The target is a histidine phosphatase family protein from Betaproteobacteria.

Target sequence: MELIFWRHADAEDAPPGGADAARALTGKGKKQARRMAAWLRKRLPEDARVLVSPAKRAQQTAWALTGRLETLTEVGTGAGPQAVLAAAGWPDGDGTVVVVGHQPTLGQAVALALTGKPGDWSMKKGAIWWLESRERGGAAVRVVVSPDLLK

Starting binder sequence: SSEKLEEAIEEIEELQESVEDYPGGPEELQKFLIKLLDDAVGDDEESRDVRFDIVIELSDKIDEIKPSYNVNGKKEIWKELEKIRNTLKEMQ

Predicted structure:
């Protein structure tokens, strides 16, 4: 199977008294999301599943790619890296799955998928890690790309 | 396609007539509209950008309204549906 980890794009700070979950994308974040979505759309199969955090900034990031998404708390701000991999069906699931979520969880999930141990691996806002599970076990990195490299 | 845009325009007109009684409130209306627009608007870059702008504006408007969803909030949704309908007509 293939699994794409997509960190939400640049987001505004919470307004005074506002909830973290309600933080929206900045103008920069909208451009980042459009750019990554354009790159992904040329390369994703039509039947790719898109799993998205309930947070507004993650939802808005995913909407640049598709309106056909699944909202899961298992990939939300409070999620652990094991929960992200389990929700995606990694490594034994079928097809292609995109997870739109947050740091530090996505970087920890990438590390767990590749090394068997969670680690605090960094991801830029709006960036992806694209992994492929191997039939003989283990995983391969197909690509790591951030919106600033897609100009 | 022109047919899918026309169907979406008609669906939005029906929503405008029943916005006050939409089942499940503004969150369910938003989910429906996001799916409707995803099906109606093409996947070319220009159409995707228009769809994204519509969905972002709808999301922001609904979040403004949700804390006090009332007659005025429903009028604001009606106005937003009017904007979406006119944008889809321009895309035909």
């Amino acid at each position: 199977m293939e699994l794409i980890f997509w960190r939400h794009a640049d987001a505004e700070d919470a307004p005074p008294g506002g909830a973290d979950a309600a933080r929206a994308l900045t103008g920069k974040g909208k451009k980042q999301a459009r750019r990554m979505a354009a790159w992904l759309r040329k390369r994703l199969p039509e039947d790719a599943r898109v799993l998205v955090s309930p947070a507004k900034r993650a939802q808005q990031t995913a909407w640049a790619l598709t309106g056909r998404l699944e909202t899961l708390t298992e990939v939300g701000t409070g999620a652990g890296p094991q929960a992200v991999l389990a929700a995606a069906g990694w490594p034994d699931g079928d097809g292609t799955v995109v997870v739109v979520g947050h740091q530090p969880t996505l970087g920890q999930a990438v590390a767990l998928a590749l090394t068997g141990k969670p680690g605090d691996w960094s991801m830029k806002k709006g960036a992806i890690w694209w992994l492929e599970s191997r039939e003989r076990g283990g995983a391969a990195v197909r690509v790591v790309v951030s919106p600033d490299l897609l100009k | 396609s022109s047919e899918k845009l026309e169907e979406a325009i008609e669906e939005i007109e029906e929503l405008q007539e029943s916005v006050e009684d939409y089942p499940g409130g503004p969150e369910e209306l938003q989910k429906f509209l996001i799916k409707l627009l995803d099906d109606a608007v093409g996947d070319d870059e220009e159409s995707r950008d228009v769809r994204f702008d519509i969905v972002i504006e709808l999301s922001d408007k609904i979040d403004e309204i949700k804390p006090s969803y009332n007659v005025n909030g429903k009028k604001e949704i009606w106005k937003e549906l009017e904007k979406i309908r006119n944008t889809l007509k321009e895309m035909q």

All structures here are predicted, and every outcome is computed from their interfaces rather than measured.

## Variant 1: p.Asp63Tyr

Binder Asp63, in helix 3, lies against target Lys56 and forms a salt bridge with it. The mutation p.Asp63Tyr is strongly disfavored by the calculation. The tyrosine touches target Ala22 instead, and a neutral ring resting on a small side chain is probably a poor exchange for the charge pair.

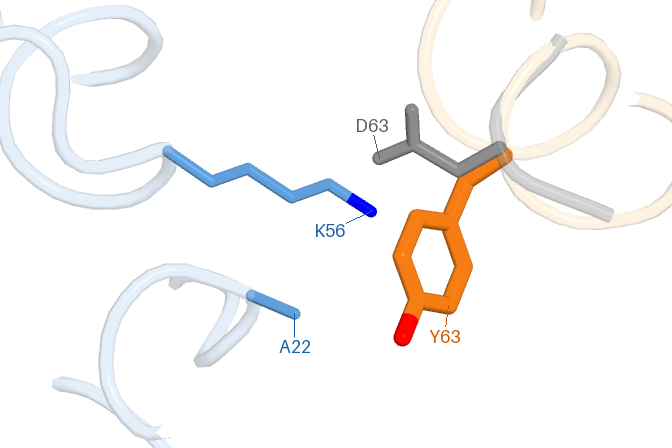
Binder p.Asp63Tyr with target Ala22 and Lys56, showing the old side chain in gray, the new one in orange and target residues in blue. Dashes in these pictures mark polar contacts in a single prediction; the text follows the consensus of the predictions, so the two can differ.

## Variant 2: p.Val55Glu

The mutation p.Val55Glu replaces a helix 3 valine that rests on target Trp63. Predicted binding is greatly reduced. Glu55 still reaches the tryptophan, and binder Ser59 gains a hydrogen bond to target Gln60. The likely cost is a carboxylate partly shielded from water beside an aromatic ring, where valine offered a nonpolar surface.

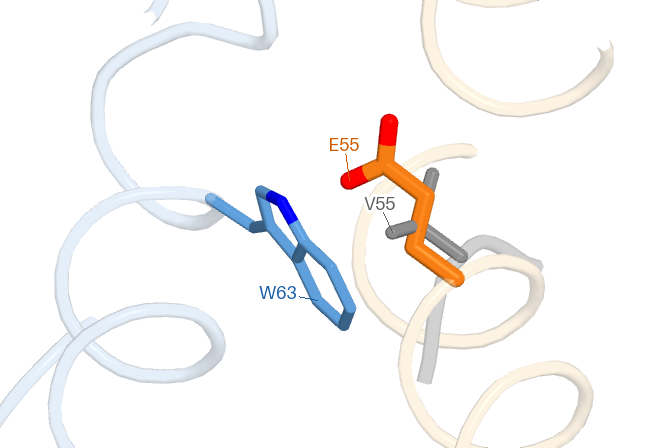
Binder p.Val55Glu beside target Trp63.

## Variant 3: p.Asp39Asn, p.Arg51Lys, p.Asp63Asn

Binder Asp39, in helix 2, pairs with target Arg68, while Arg51, in helix 3, sits near the like-charged target Arg41. Binder Asp63 bridges to target Lys56. Together, p.Asp39Asn, p.Arg51Lys and p.Asp63Asn are predicted to be highly deleterious.

Asn39 and Lys51 make no lasting contact, and Asn63 holds target Lys56 by a hydrogen bond in place of the salt bridge. Binder Asp38 loses its bond to the target Gly67 backbone, and binder Asp60 switches from target Lys56 to Lys30. Removing acids opposite a basic surface is a plausible cause, though no mutation is isolated.

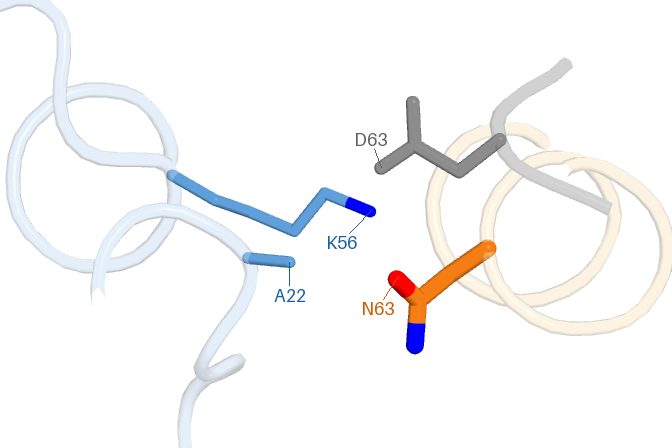
Binder p.Asp63Asn with target Ala22 and Lys56.

## Variant 4: p.Phe52Ile

Binder Phe52, in helix 3, nestles among target Lys30, Arg34, Trp63 and Ala64. With p.Phe52Ile, predicted binding falls sharply, and the binder cannot be placed reliably on the target. Isoleucine is hydrophobic too, but its shorter, branched side chain probably cannot fill a site suited to a flat ring.

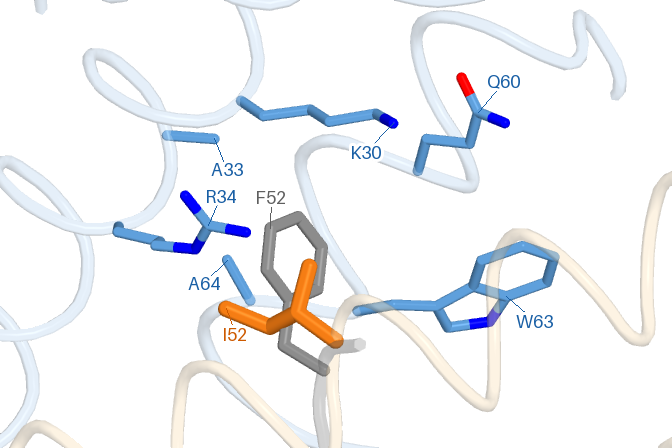
Binder p.Phe52Ile with target Lys30, Ala33, Arg34, Gln60, Trp63 and Ala64.

## Variant 5: p.Gln30Glu, p.Ile34Phe, p.Phe52Met

In helix 2, binder Gln30 grazes target Trp63, and Ile34 lies against target Trp63 and Gly67. Binder Phe52 occupies the site between target Arg34 and Trp63. The calculation strongly disfavors combining p.Gln30Glu, p.Ile34Phe and p.Phe52Met, and yields no dependable binding geometry. Losing the ring at 52 would fit variant 4, but crowding by the larger Phe34 could also contribute.

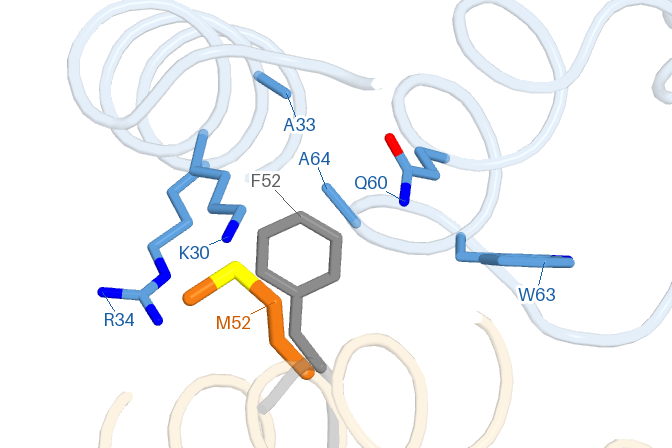
Binder p.Phe52Met, overlaid on the earlier design's pose, with target Lys30, Ala33, Arg34, Gln60, Trp63 and Ala64.

## Variant 6: p.Asp43Glu

The mutation p.Asp43Glu lengthens a binder loop residue that only brushes target Arg41. Predicted binding is essentially unchanged, so the starting design remains the current lead. Glu43 has the same charge and the same marginal contact, which probably explains the tolerance.

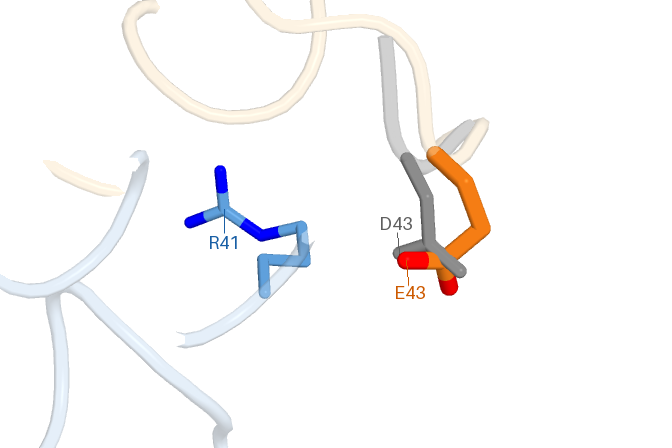
Binder p.Asp43Glu near target Arg41.

## Variant 7: p.Arg48Tyr, p.Val55Leu, p.Ser59Glu

Along helix 3, binder Arg48 leans on target Arg41 despite their shared charge, while Val55 and Ser59 contact target Trp63. The set p.Arg48Tyr, p.Val55Leu and p.Ser59Glu is predicted to be very deleterious.

Tyr48 keeps the contact with target Arg41 without the repulsion, and Leu55 stays on target Trp63. Glu59 touches target Lys56 and Trp63 and hydrogen-bonds to target Gln60, while binder Asp63 fits less closely against target Lys56. These mostly reasonable contacts do not explain the loss, although larger side chains may fit poorly around the tryptophan.

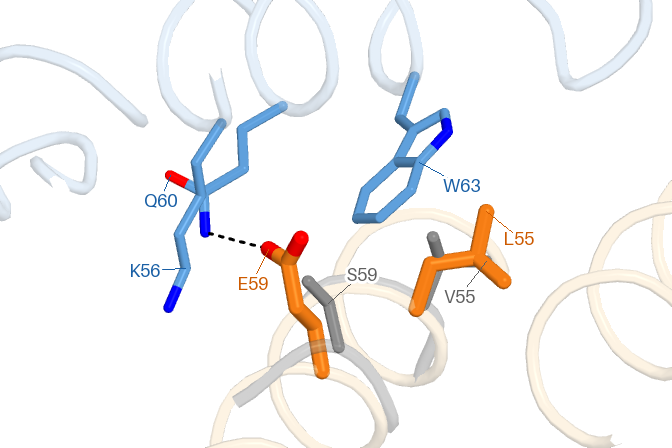
Binder p.Ser59Glu and p.Val55Leu with target Lys56, Gln60 and Trp63.

## Variant 8: p.Phe52Tyr

The mutation p.Phe52Tyr adds a hydroxyl to the binder ring that sits among target Lys30, Arg34, Trp63 and Ala64. Predicted binding is improved, and this variant becomes the current lead.

Tyr52 keeps those contacts and adds a hydrogen bond to the target Gln60 backbone. Binder Asp38 now also touches target Thr66, and binder Arg51 is no longer close to target Arg41. The gain probably comes from preserving the ring's fit while anchoring its tip with a polar bond.

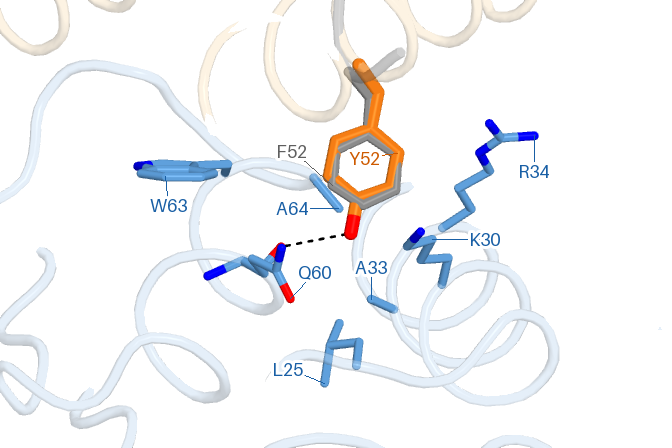
Binder p.Phe52Tyr with target Leu25, Lys30, Ala33, Arg34, Gln60, Trp63 and Ala64.

## Variant 9: p.Leu29Phe, p.Asp38Glu, p.Tyr52Phe

Binder Leu29, in helix 2, has no persistent target contact. Asp38, in the same helix, lies against target Thr66 and Gly67 and bonds to the latter's backbone, while binder Tyr52 bonds to the target Gln60 backbone. The combination of p.Leu29Phe, p.Asp38Glu and p.Tyr52Phe is disfavored by the calculation.

Phe29 remains off the interface, and Glu38 adds a hydrogen bond to target Thr66 and a salt bridge to target Arg68. Phe52 retains the packing but cannot bond to target Gln60. That loss would agree with variant 8, though the other mutations may share responsibility.

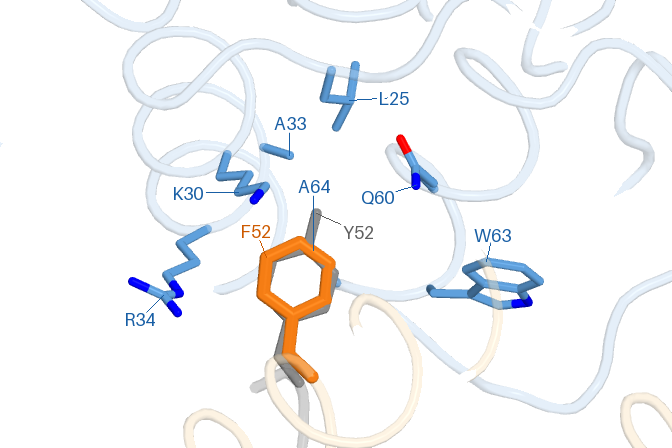
Binder p.Tyr52Phe with target Leu25, Lys30, Ala33, Arg34, Gln60, Trp63 and Ala64.

## Variant 10: p.Asp38Ser

Here p.Asp38Ser alone changes the binder residue facing target Thr66 and Gly67. Predicted binding drops steeply. Ser38 keeps the contact and backbone bond with target Gly67 but loses Thr66. Binder Arg51 also loses a hydrogen bond to the target Trp63 backbone, and a new salt bridge from binder Asp43 to target Arg41 does not compensate. With these neighbors, the smaller, neutral serine seems to leave the target loop too loosely held.

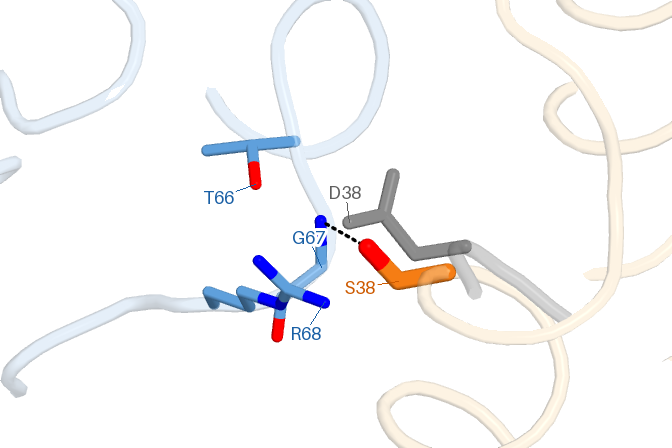
Binder p.Asp38Ser with target Thr66, Gly67 and Arg68.

## Variant 11: p.Asp39Lys, p.Asp53Tyr, p.Val55Ser

Binder Asp39 and Asp53 form salt bridges with target Arg68 and Arg34, respectively, and binder Val55 covers part of target Trp63. Introducing p.Asp39Lys, p.Asp53Tyr and p.Val55Ser is predicted to be severely deleterious, leaving the binder's position uncertain. A reversed charge, a removed acid and a lost nonpolar contact could each do harm, and their effects cannot be separated.

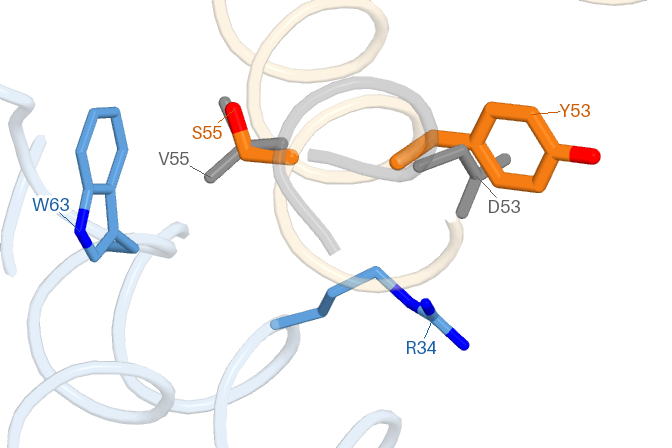
Binder p.Val55Ser and p.Asp53Tyr with target Arg34 and Trp63.

## Variant 12: p.Lys35Ile, p.Asp38Ser, p.Arg51Tyr

Binder Lys35, in helix 2, just skims target Gly67, and binder Asp38 contacts target Thr66 and Gly67. Binder Arg51 hydrogen-bonds to the backbone of target Trp63 and Ala64. The calculation favors p.Lys35Ile, p.Asp38Ser and p.Arg51Tyr together, and all three carry forward into the current lead.

Ile35 lies against target Arg68, and Ser38 retains the bond to the target Gly67 backbone. Tyr51 rests on target Trp63 and bonds to the backbone of target Trp63 and Gly67. Binder Asp43 and Tyr52 also gain packing against target Arg41 and Gln60, respectively.

Since p.Asp38Ser alone is strongly disfavored, its effect is evidently offset or altered by its partners. Ile35 and Tyr51 may supply packing that serine lacks while removing positive charge near a basic surface, but neither can be credited individually.

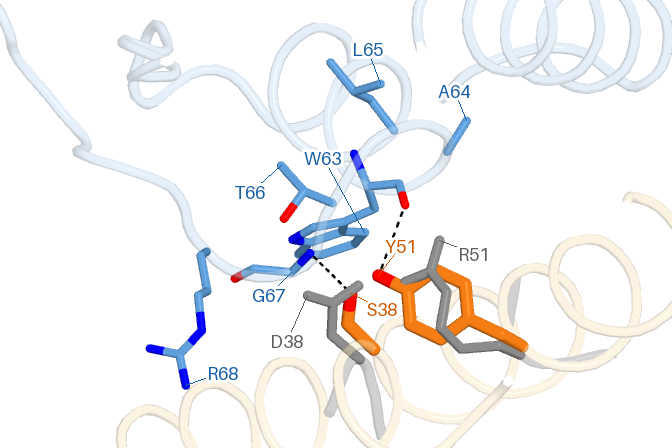
Binder p.Arg51Tyr and p.Asp38Ser with target Trp63, Ala64, Leu65, Thr66, Gly67 and Arg68.

## Variant 13: p.Gln30Glu

Binder Gln30 makes only glancing contact with target Trp63. The mutation p.Gln30Glu is predicted to be about neutral and is not kept. Glu30 is just as peripheral, so its charge probably matters little. Elsewhere, target Lys56 trades its salt bridge with binder Asp60 for a hydrogen bond with binder Ser59.

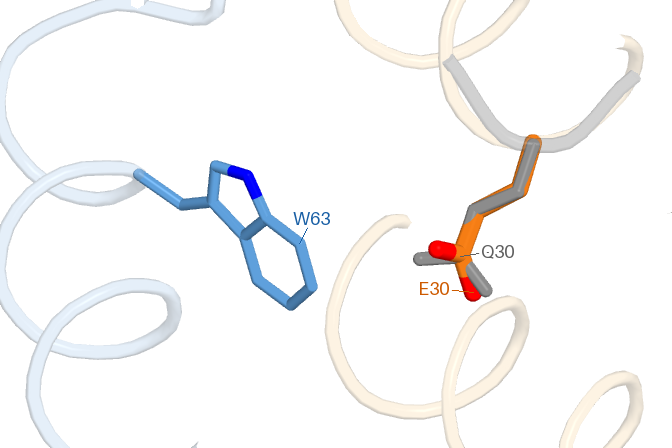
Binder p.Gln30Glu near target Trp63.

## Variant 14: p.Ser38Phe, p.Arg48Ser, p.Tyr52Asp

Binder Ser38 bonds to the target Gly67 backbone, binder Arg48 lies along target Arg41, and binder Tyr52 fills the site lined by target Lys30, Arg34, Gln60, Trp63 and Ala64. With p.Ser38Phe, p.Arg48Ser and p.Tyr52Asp, predicted binding is drastically reduced and no trustworthy complex emerges. Replacing the ring with a short acid is a likely cause, although Phe38 also gives up a hydrogen-bonding side chain and Ser48 has much less reach.

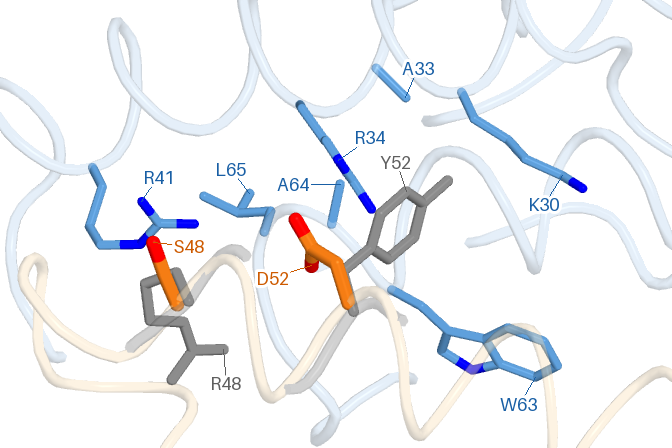
Binder p.Tyr52Asp and p.Arg48Ser, overlaid on the earlier design's pose, with target Lys30, Ala33, Arg34, Arg41, Trp63, Ala64 and Leu65.

## Variant 15: p.Tyr52Gln

The mutation p.Tyr52Gln replaces the binder ring that sits between target Arg34 and Trp63 and bonds to the target Gln60 backbone. It is heavily disfavored by the calculation, which finds no convincing placement for the binder. Glutamine can form hydrogen bonds but lacks a broad, flat surface. Taken with variant 4, this suggests that neither polarity nor hydrophobicity can substitute for the ring.

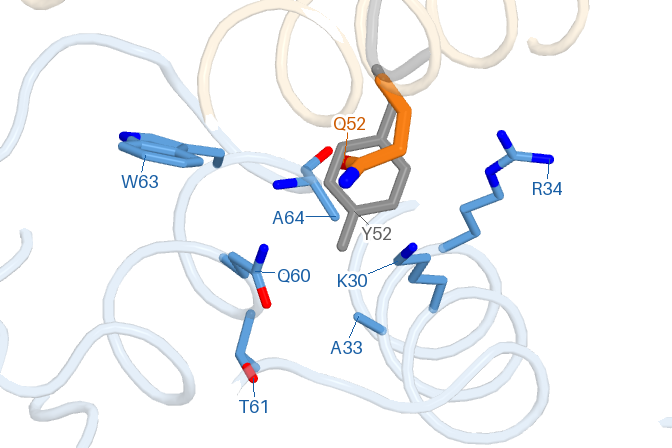
Binder p.Tyr52Gln, overlaid on the earlier design's pose, with target Lys30, Ala33, Arg34, Gln60, Thr61, Trp63 and Ala64.

## Variant 16: p.Gln30Glu, p.Glu57Asp, p.Arg85Lys

Binder Gln30 brushes target Trp63, whereas Glu57 in helix 3 and Arg85 in helix 4 have no stable target partner. After p.Gln30Glu, p.Glu57Asp and p.Arg85Lys, predicted binding is about the same, and the current lead stands. None of the new residues engages the target consistently, which probably accounts for the result. Target Lys56 again switches from binder Asp60 to Ser59.

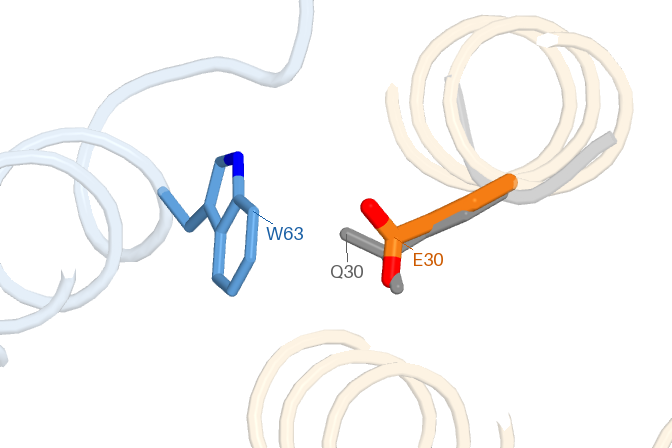
Binder p.Gln30Glu in variant 16, with target Trp63.

## Variant 17: p.Glu80Met

The mutation p.Glu80Met changes a helix 4 residue of the binder that has no regular contact with the target. It is predicted to be roughly neutral and is not adopted. Met80 also stays clear of the interface, so its hydrophobic side chain presumably has nothing to add there.

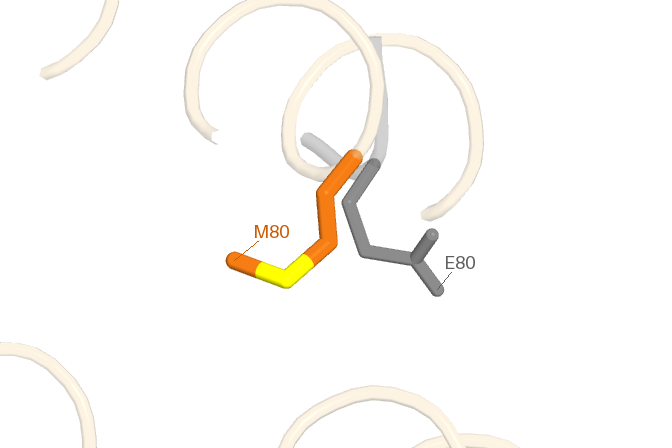
Binder p.Glu80Met, with no target residue close enough to be drawn.

## Overall design and target preferences

Variant 12 is the best design overall, carrying p.Lys35Ile, p.Asp38Ser, p.Arg51Tyr and p.Phe52Tyr. Its predicted binding is much improved over the start, and its interface is modelled with confidence.

Final binder sequence: SSEKLEEAIEEIEELQESVEDYPGGPEELQKFLIILLSDAVGDDEESRDVYYDIVIELSDKIDEIKPSYNVNGKKEIWKELEKIRNTLKEMQ

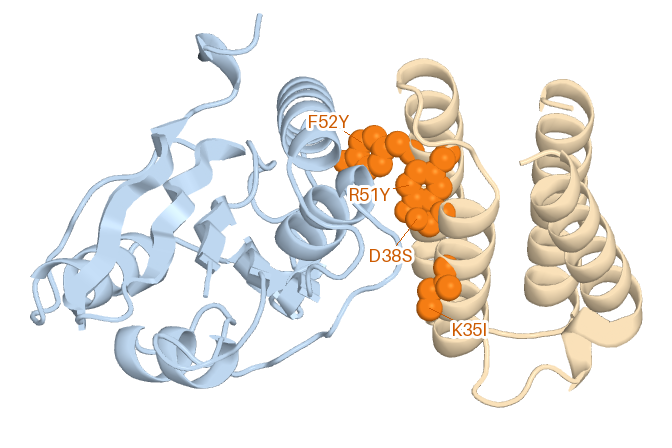
The whole final complex, with the target in pale blue, the binder in pale orange and side chains that differ from the start as orange spheres.

The predictions favor an aromatic anchor at binder position 52, preferably tyrosine, which fills the site beside target Trp63 and bonds to the target Gln60 backbone. Binder Ile34, Tyr51, Val55 and Ser59 surround the same tryptophan, and position 55 appears to want a compact, nonpolar side chain. At the target loop around Gly67, the favored arrangement combines Ile35, Ser38 and Tyr51, which provide packing and backbone hydrogen bonds. Serine at 38 is supported only in that company.

Around this core, the predictions favor keeping acids opposite the target's basic residues: binder Asp63 with target Lys56, binder Asp39 with target Arg68, and binder Asp53 with target Arg34. Only position 63 is tested alone, and the bridge from binder Asp60 appears replaceable. The mutations tried at binder positions 30, 43, 57, 80 and 85 can be made with little predicted effect. The changes to avoid are a nonaromatic residue at 52, an acid at 55, loss of the acid at 63, and serine at 38 on its own.